A glutamate near the C-terminus of the target, an AlpA family transcriptional regulator from an unclassified Variovorax, stood out in the site, where a lysine, an arginine and a tyrosine of a 93-residue minibinder converged on it. All structures and effects described here were computed, with each outcome decided by a predicted interface and none by experiment.

Target sequence: MKNAVNATSEPLKQYPAGALLRVKDICGDRKHGKPGLLPIVSRTWLKWVEEGRVPKGILLGARTRVWPVEQVLAVRKGLAEGLSN

Starting binder: ELTMYLITIRMNEKMKEYARKGWTVRGKILNFSSSSEVWFHRKGRHLRGYLPIYAPPSEMPSRLRLRLDFRDKKDRLRASEIVDADIKAVDAQ

Computed backbone of the complex, before any changes:
């Protein structure tokens, strides 16, 4: 059975170069039927940020943290490789 | 066009010790214009990280020189190492 590993198989068609993504863009929003770029929940992504395992992102104003799409794709590639750290 | 590069670094004895301490590793590229830091993870005797660049292999140096910063669990800088690393374009798989 083919699974949803390529649910966002061509993310740069969906996001322009340098697009700044929120956690909902990265992990999806099940309530609104939005698939994420990564097969993880927001809690896991934020935990990885806290642990220094993924980029900290960029703070826009006081309360919005975003990540360039390219950084998210690099993390996704590492997950496909089976990161063990 | 975006190209994803795999950067591979063979660990020396100091880096193996840092890895055993569980320190995280980030690299800044010294010999190519890039604003991105690269997050590395350990795999066997190597550190591996992915670098997204809008440059084809013909525009890249054959090897990258990086400053690796090793940070503890409180994100404090504990060590830095200058290394040369192999790079490899990674195709869609």
């Amino acid at each position: 059975m083919k699974n949803a590993v390529n649910a966002t198989s061509e993310p740069l068609k969906q996001y322009p170069a340098g697009a700044l993504l929120r956690v909902k863009d990265i992990c999806g929003d099940r309530k609104h039927g939005k698939p994420g770029l990564l097969p993880i929940v927001s809690r896991t992504w934020l935990k990885w940020v806290e642990e220094g395992r993924v980029p900290k992102g960029i703070l826009l104003g006081a309360r919005t943290r975003v990540w360039p799409v390219e950084q998210v794709l690099a993390v996704r590639k590492g997950l496909a490789e089976g990161l063990s750290n | 066009e975006l190209t994803m590069y795999l950067i591979t670094i063979r660990m020396n004895e100091k880096m193996k010790e840092y890895a055993r301490k569980g320190w995280t590793v980030r690299g800044k590229i010294l010999n190519f214009s890039s604003s991105s830091e690269v997050w590395f993870h350990r795999k066997g005797r190597h550190l591996r990280g992915y670098l997204p660049i809008y440059a084809p292999p013909s525009e890249m140096p054959s090897r990258l020189r990086l400053r690796l910063d090793f940070r503890d669990k409180k994100d404090r800088l504990r060590a830095s190492e200058i290394v040369d690393a192999d790079i490899k374009a990674v195709d869609a798989q």

The binder presented a β-sheet to the target, with Lys43, Arg48 and Tyr50 around that glutamate, target Glu81. Target residues are identified as such throughout, and all others belong to the binder. Each variant was made from the best design so far, the parent, and its substitutions were carried forward only if it ranked higher.

After Thr24Phe + Trp39Tyr + His41Tyr, the binder showed a predicted gain in affinity and became the parent. On strand 2, Thr24 had rested on target Gly52, whereas Phe24 reached target Glu51 and Arg53. On strand 3, Tyr39 lost the tryptophan's hydrogen bond to the target Gly52 backbone but covered target Gly52 through Pro55. Tyr41 left target Leu83 to contact target Gly78 and hydrogen-bond to target Glu81. The pose shifted and Lys43 lost its salt bridge. Broader aromatic coverage may have helped, although no substitution could be credited individually.

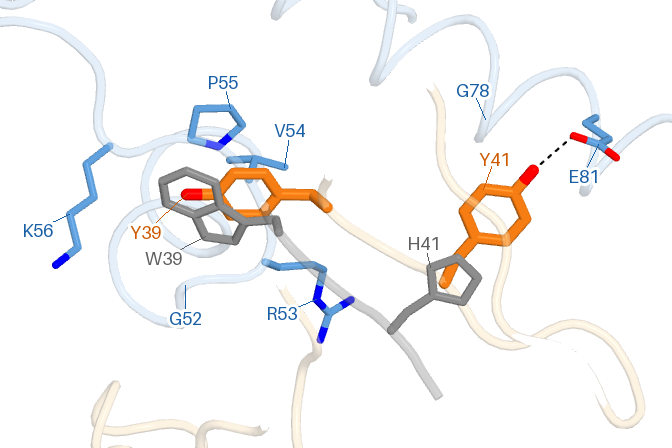
Trp39Tyr and His41Tyr beside target Gly52 to Lys56, Gly78 and Glu81, with old side chains gray, new ones orange and target residues blue. These views use one predicted model apiece and draw its polar contacts as dashes; a bond that most other predictions lack is treated as absent in the text.

The model indicated that Ser35Glu + Arg48Leu + Asp75Thr greatly weakened the interface, and it gave no reliable pose. Arg48 on strand 4 and Asp75 in a loop had formed salt bridges with target Glu81 and Lys56, respectively, which neutral replacements could not supply. Ser35 had only grazed target Gln71. Loss of the charge pairs was a plausible cause.

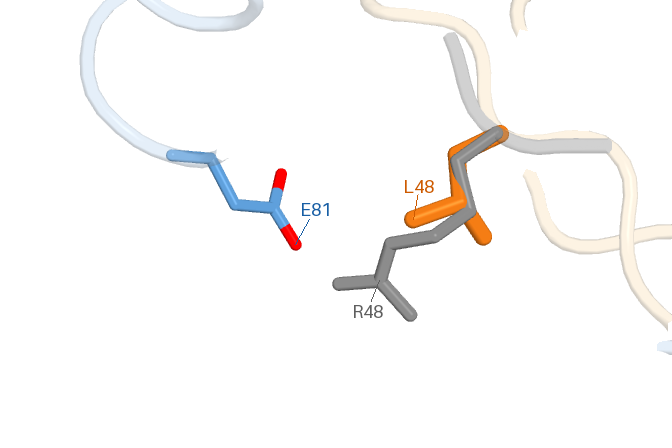
Arg48Leu on the parent's pose, beside target Glu81.

The Ser33Pro variant's affinity was estimated to be higher than the parent's, and the substitution was carried forward. Neither residue at this loop position made steady contact with the target. The pose nevertheless shifted: Lys43 regained its salt bridge with target Glu81, Gln93 hydrogen-bonded to the target Leu12 backbone, and Tyr41 left target Gly78. Proline restricts backbone rotation and may have acted indirectly by shaping the loop.

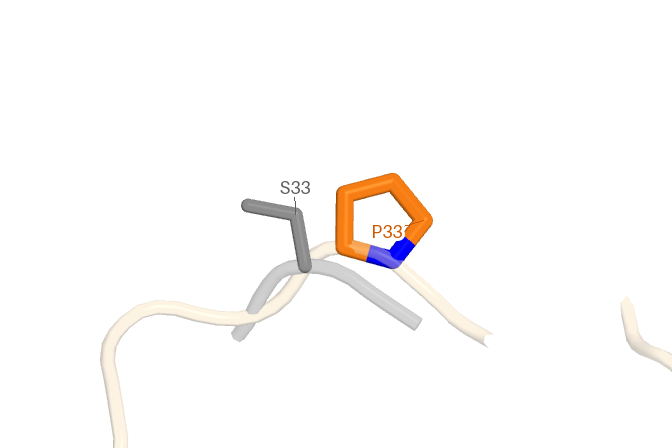
Ser33Pro, with no target residue near enough to draw.

After Tyr5Phe + Phe24Thr + Tyr39Phe, the binder showed a large predicted loss in affinity and could not be placed with confidence. Tyr5 on strand 1 had made no steady target contact, but Phe24 had covered target Glu51 to Arg53, and Tyr39 target Arg53 to Pro55. The cost of removing the ring at position 24 could not be separated from that of removing the two hydroxyls.

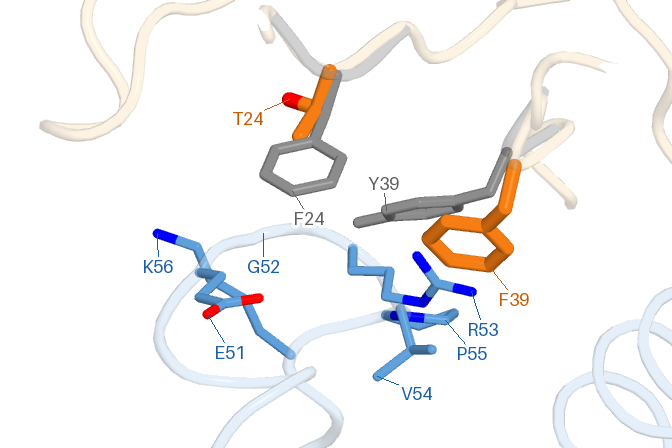
Tyr39Phe and Phe24Thr on the parent's pose, beside target Glu51 to Lys56.

In the model, Arg26Met severely weakened the interface, leaving the pose uncertain. Arg26 on strand 2 had lain near target Lys56, so a neutral side chain might have been expected to relieve repulsion. The contacts did not explain the loss.

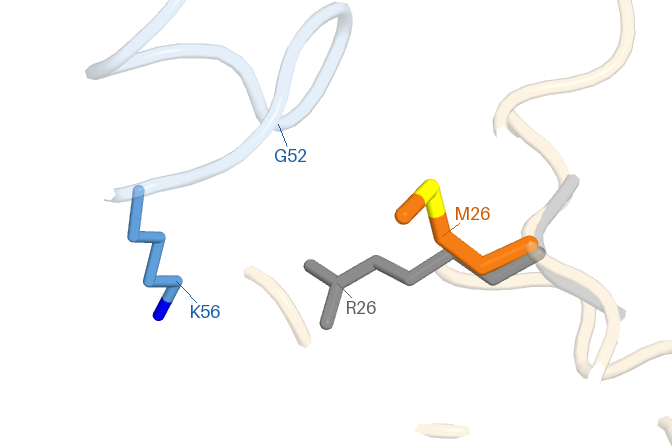
Arg26Met on the parent's pose, near target Gly52 and Lys56.

The affinity of Pro52Lys + Tyr54Phe + Gln93Phe was estimated to be far below the parent's, with no dependable pose. Pro52 on strand 4 had fitted against target Glu70 and Ala74, while loop residues Tyr54 and Gln93 had hydrogen-bonded to target Glu70 and the target Leu12 backbone, respectively. Phenylalanine side chains cannot make such bonds, and lysine may have been too long for the proline's place.

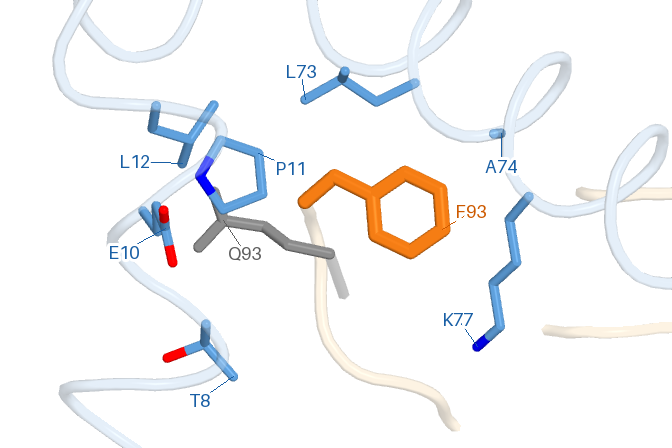
Gln93Phe among target Glu10, Pro11, Leu12, Leu73 and Lys77.

After Ser36Glu, predicted affinity fell sharply and the binder had no well-defined placement. This loop serine had only brushed target Gln71. A longer, charged side chain may have been poorly accommodated near the helix bearing target Glu70, but so slight a contact offered little explanation.

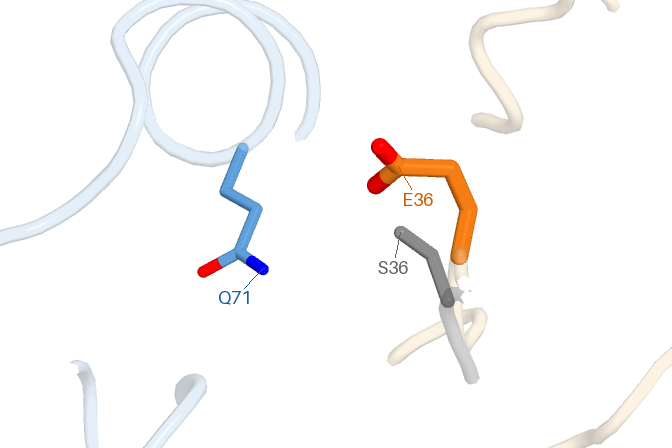
Ser36Glu on the parent's pose, near target Gln71.

The model found the interface much weaker with Leu2Lys + Met4Phe + Asp75Asn and settled on no pose. Loop residue Leu2 had lain against target Leu12 and Glu70, and Met4 on strand 1 against target Leu73, Ala74 and Lys77. The variant brought a charge and a rigid ring into this largely nonpolar patch and neutralized the partner of target Lys56. Any of these changes could have contributed.

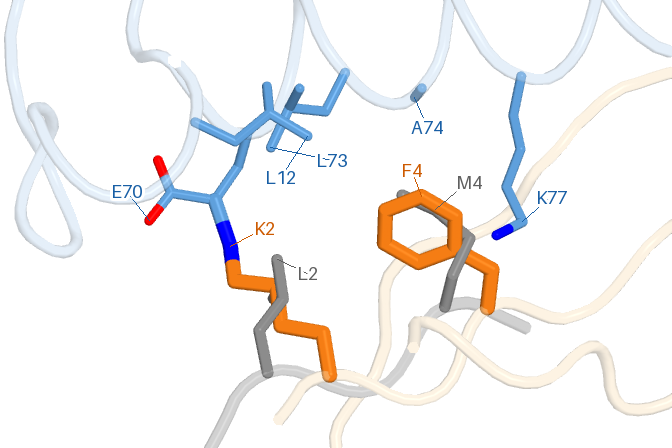
Met4Phe and Leu2Lys with target Leu12, Glu70, Leu73, Ala74 and Lys77.

The Arg26Asn + Tyr41Lys + Gln93Phe variant's affinity was estimated to be lower than the parent's. Asn26 made no steady contact, and Lys41 merely skimmed target Gly78, whereas Tyr41 had hydrogen-bonded to the target Arg53 backbone. Phe93 lost the bond to target Leu12 but lay against target Pro11, Leu12 and Leu73, with its backbone bonded to target Lys77. Tyr39 and Tyr50 gained some packing, while Met4 and Arg48 lost some. The new contacts apparently did not compensate for those given up.

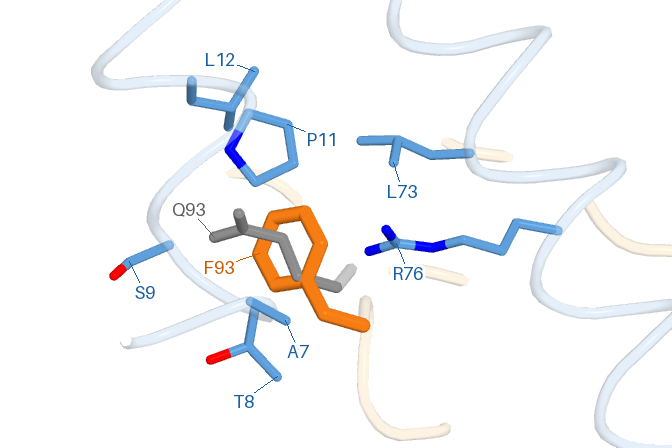
Gln93Phe among target Pro11, Leu12, Leu73 and Arg76.

After Met4Leu, the binder showed a large loss in computed affinity. Leucine still touched target Ala74 and Lys77 but no longer reached target Leu73. Elsewhere, the Tyr41 hydrogen bond and Lys43 salt bridge disappeared, although Val90 and Gln93 gained contacts with target Lys77. Methionine's unbranched reach thus seemed to matter beyond its hydrophobicity.

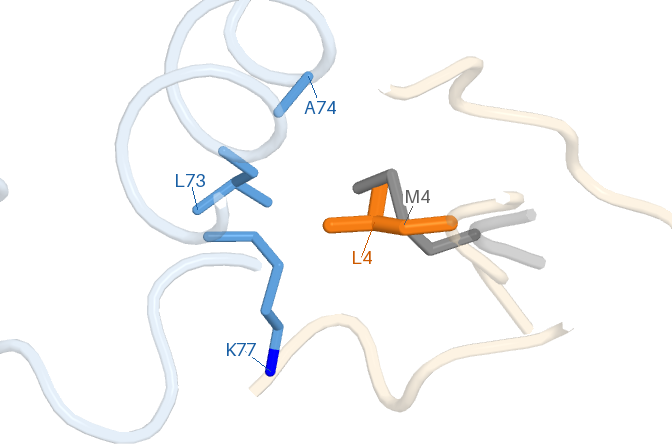
Met4Leu beside target Leu73, Ala74 and Lys77.

According to the model, Tyr50Ser greatly weakened the interface. From strand 4, the tyrosine had stretched along target Ala74, Lys77 and Gly78 and hydrogen-bonded to target Glu81. Ser50 instead bonded to target Gly36 and Arg76 in a different pose. Alanine and glycine leave room on a helix face for a flat ring, and serine was probably too small to fill it.

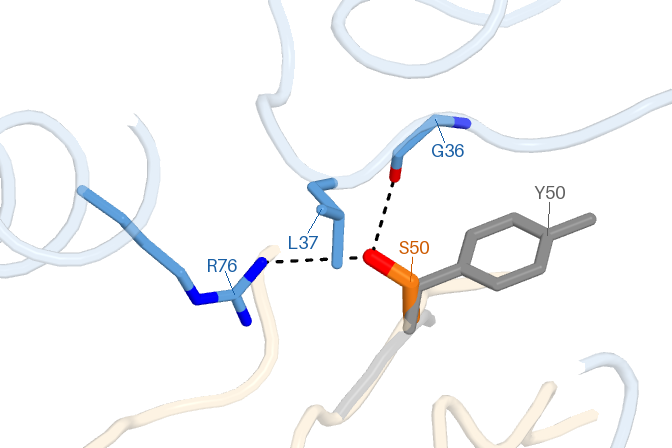
Tyr50Ser, with the parent overlaid on the variant's pose, near target Gly36, Leu37 and Arg76.

The Tyr39Ser variant's affinity was estimated to be much lower than the parent's, and no trustworthy pose emerged. Tyr39 had covered Arg53, Val54 and Pro55 in a target loop. Serine kept a hydroxyl but lacked the ring, suggesting that this position needed size and packing surface.

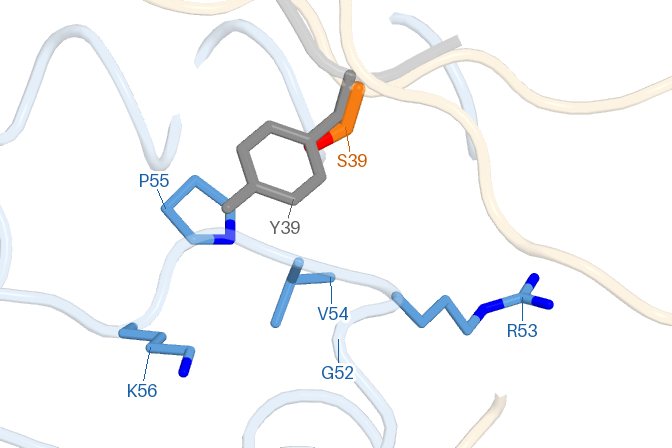
Tyr39Ser on the parent's pose, beside target Gly52 to Lys56.

After Tyr39Val + Tyr50Ser + Ala92Gln, predicted affinity dropped steeply and the binder adopted another pose. Val39 met target Pro39, and Ser50 bonded to target Gly36 and Arg76, in place of the tyrosines' former contacts. Loop residue Ala92 had grazed target Leu73 and Lys77, whereas Gln92 had no steady partner. Tyr50Ser had been very costly alone and may have sufficed here.

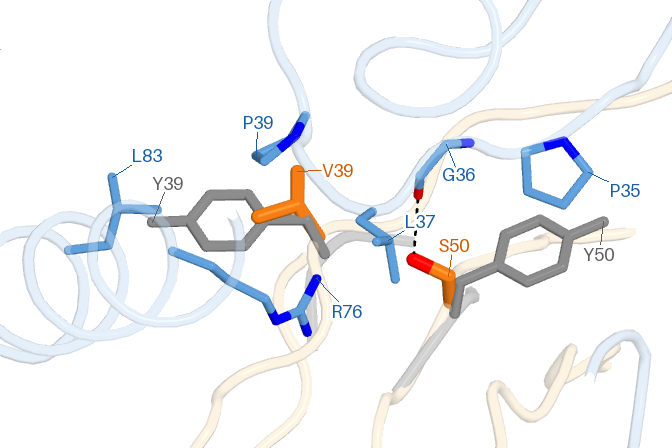
Tyr50Ser and Tyr39Val, with the parent overlaid on the variant's pose, near target Gly36, Pro39 and Arg76.

The model indicated that Arg26Gln weakened the interface severely. The binder moved to a different pose, in which Gln26 lightly touched target Arg22. As with methionine, removing the positive charge near target Lys56 was unfavorable, implying a role for the arginine that its target contacts did not reveal.

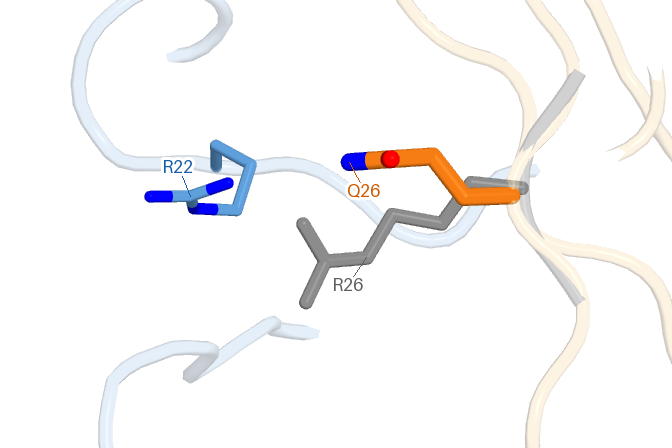
Arg26Gln, with the parent overlaid on the variant's pose, near target Arg22.

The affinity of Phe24Tyr + Tyr54Phe + Asp75Ser was estimated to be far lower than the parent's, and its placement was unresolved. A hydroxyl was added to the ring facing target Glu51 to Arg53, the hydroxyl available to target Glu70 was removed, and the charge paired with target Lys56 was lost. The two polar losses were plausible causes, but neither was tested alone.

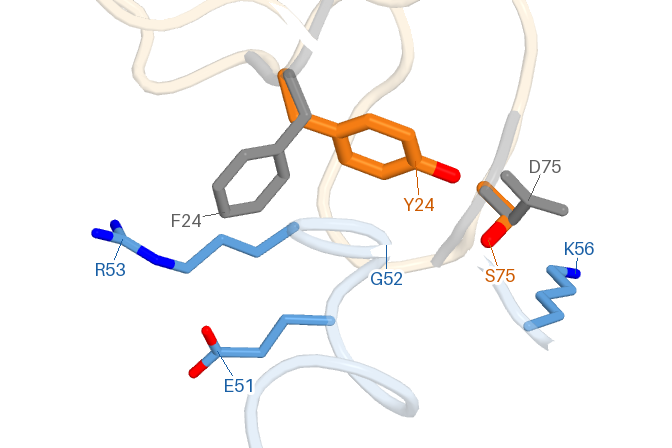
Phe24Tyr and Asp75Ser on the parent's pose, beside target Glu51, Gly52, Arg53 and Lys56.

After Pro52Leu, the binder showed a large loss in modelled affinity. Leucine kept contact with target Glu70 but exchanged target Ala74 for Leu73. In the shifted pose, Leu2 left target Glu70, Met4 left target Leu73 and Lys43 lost its salt bridge, despite added packing by Tyr41, Tyr50 and Asp75. The larger side chain may have displaced the sheet along the target helix.

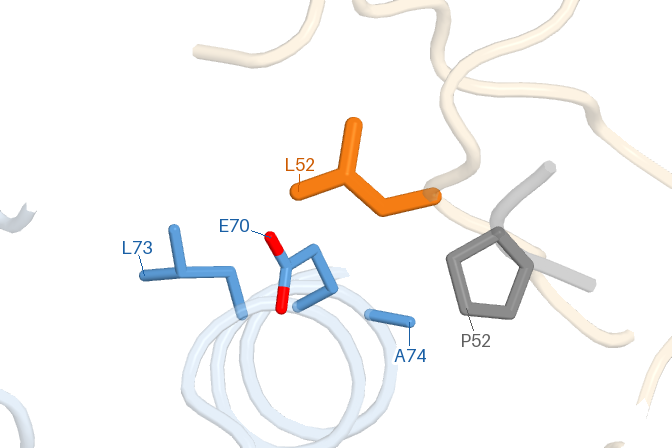
Pro52Leu beside target Glu70, Leu73 and Ala74.

In the model, Arg26Phe + Tyr50Phe + Gln93Arg greatly weakened the interface and changed the pose. Phe26 lay on target Arg22 and Leu60, Phe50 moved to target Ala17, Gly18 and Ala19, and Arg93 scarcely reached target Glu70. Losing Arg26, the Tyr50 bond to target Glu81 or the Gln93 bond to target Leu12 could each have contributed.

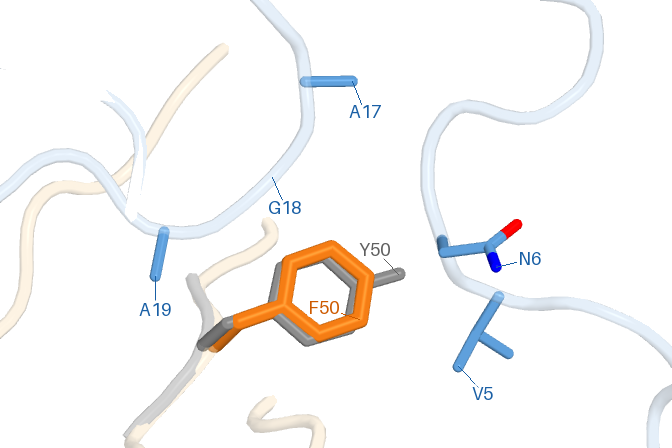
Tyr50Phe, with the parent overlaid on the variant's pose, near target Ala17, Gly18 and Ala19.

The Asp91Glu variant's affinity was estimated to be lower than the parent's. The backbone of loop residue Asp91 had hydrogen-bonded to target Lys77, whereas Glu91 made no steady contact. The pose shifted, and although Tyr41 regained target Gly78, Gln93 lost its contacts with target Glu10 and Pro11 and its bond to target Leu12. With charge unchanged, the extra methylene probably disturbed the binder's tail.

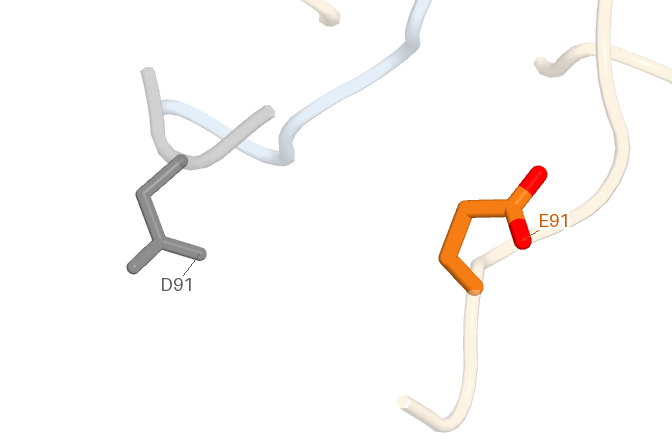
Asp91Glu, with the parent overlaid on the variant's pose and no target residue near enough to draw.

After Phe24Asp, the binder showed a large predicted loss in affinity and no reliable pose. The ring that had spanned target Glu51, Gly52 and Arg53 gave way to a short carboxylate, which likely sacrificed packing and may have been repelled by target Glu51.

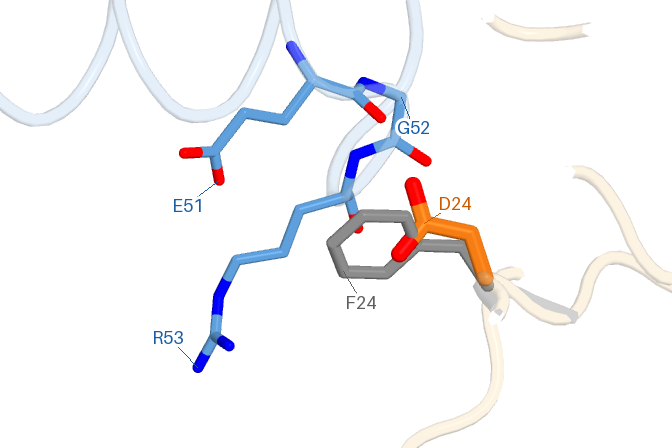
Phe24Asp on the parent's pose, beside target Glu51, Gly52 and Arg53.

The best design carried Thr24Phe + Ser33Pro + Trp39Tyr + His41Tyr. Its interface was predicted with confidence and ranked far above that of the starting binder.

Final binder: ELTMYLITIRMNEKMKEYARKGWFVRGKILNFPSSSEVYFYRKGRHLRGYLPIYAPPSEMPSRLRLRLDFRDKKDRLRASEIVDADIKAVDAQ

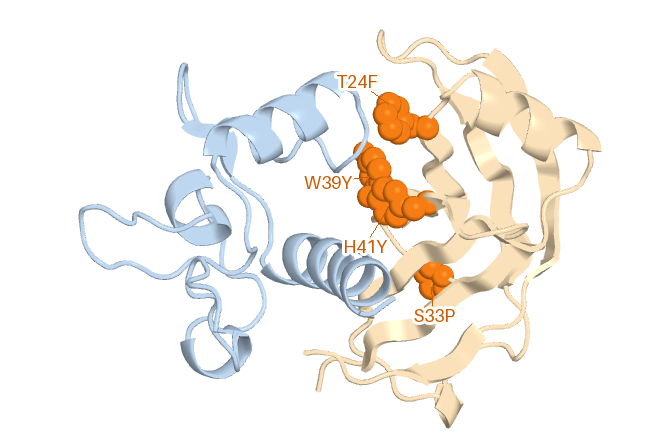
The final complex, with the target pale blue, the binder pale orange and side chains that differ from the start as orange spheres.

The predictions favored a binder that covered the target's Gly52 to Pro55 loop with aromatic rings, Phe24 and Tyr39, while Tyr41 hydrogen-bonded to that loop's backbone. Along the target helix from Glu70 to Glu81, they favored unbranched Met4, compact Pro52 and a tyrosine at position 50. Polar partners surrounded this packing: Lys43 and Arg48 for target Glu81, Tyr54 for target Glu70, Asp75 for target Lys56 and Gln93 for the target Leu12 backbone, although none was tested alone. Pro33, Arg26, Ser36 and Asp91 were also preferred, for reasons that direct side-chain contacts did not establish. The predictions argued against shrinking the aromatic residues, enlarging Pro52, neutralizing Arg26 because of its apparent charge conflict, and treating conservative substitutions such as Met4Leu or Asp91Glu as harmless.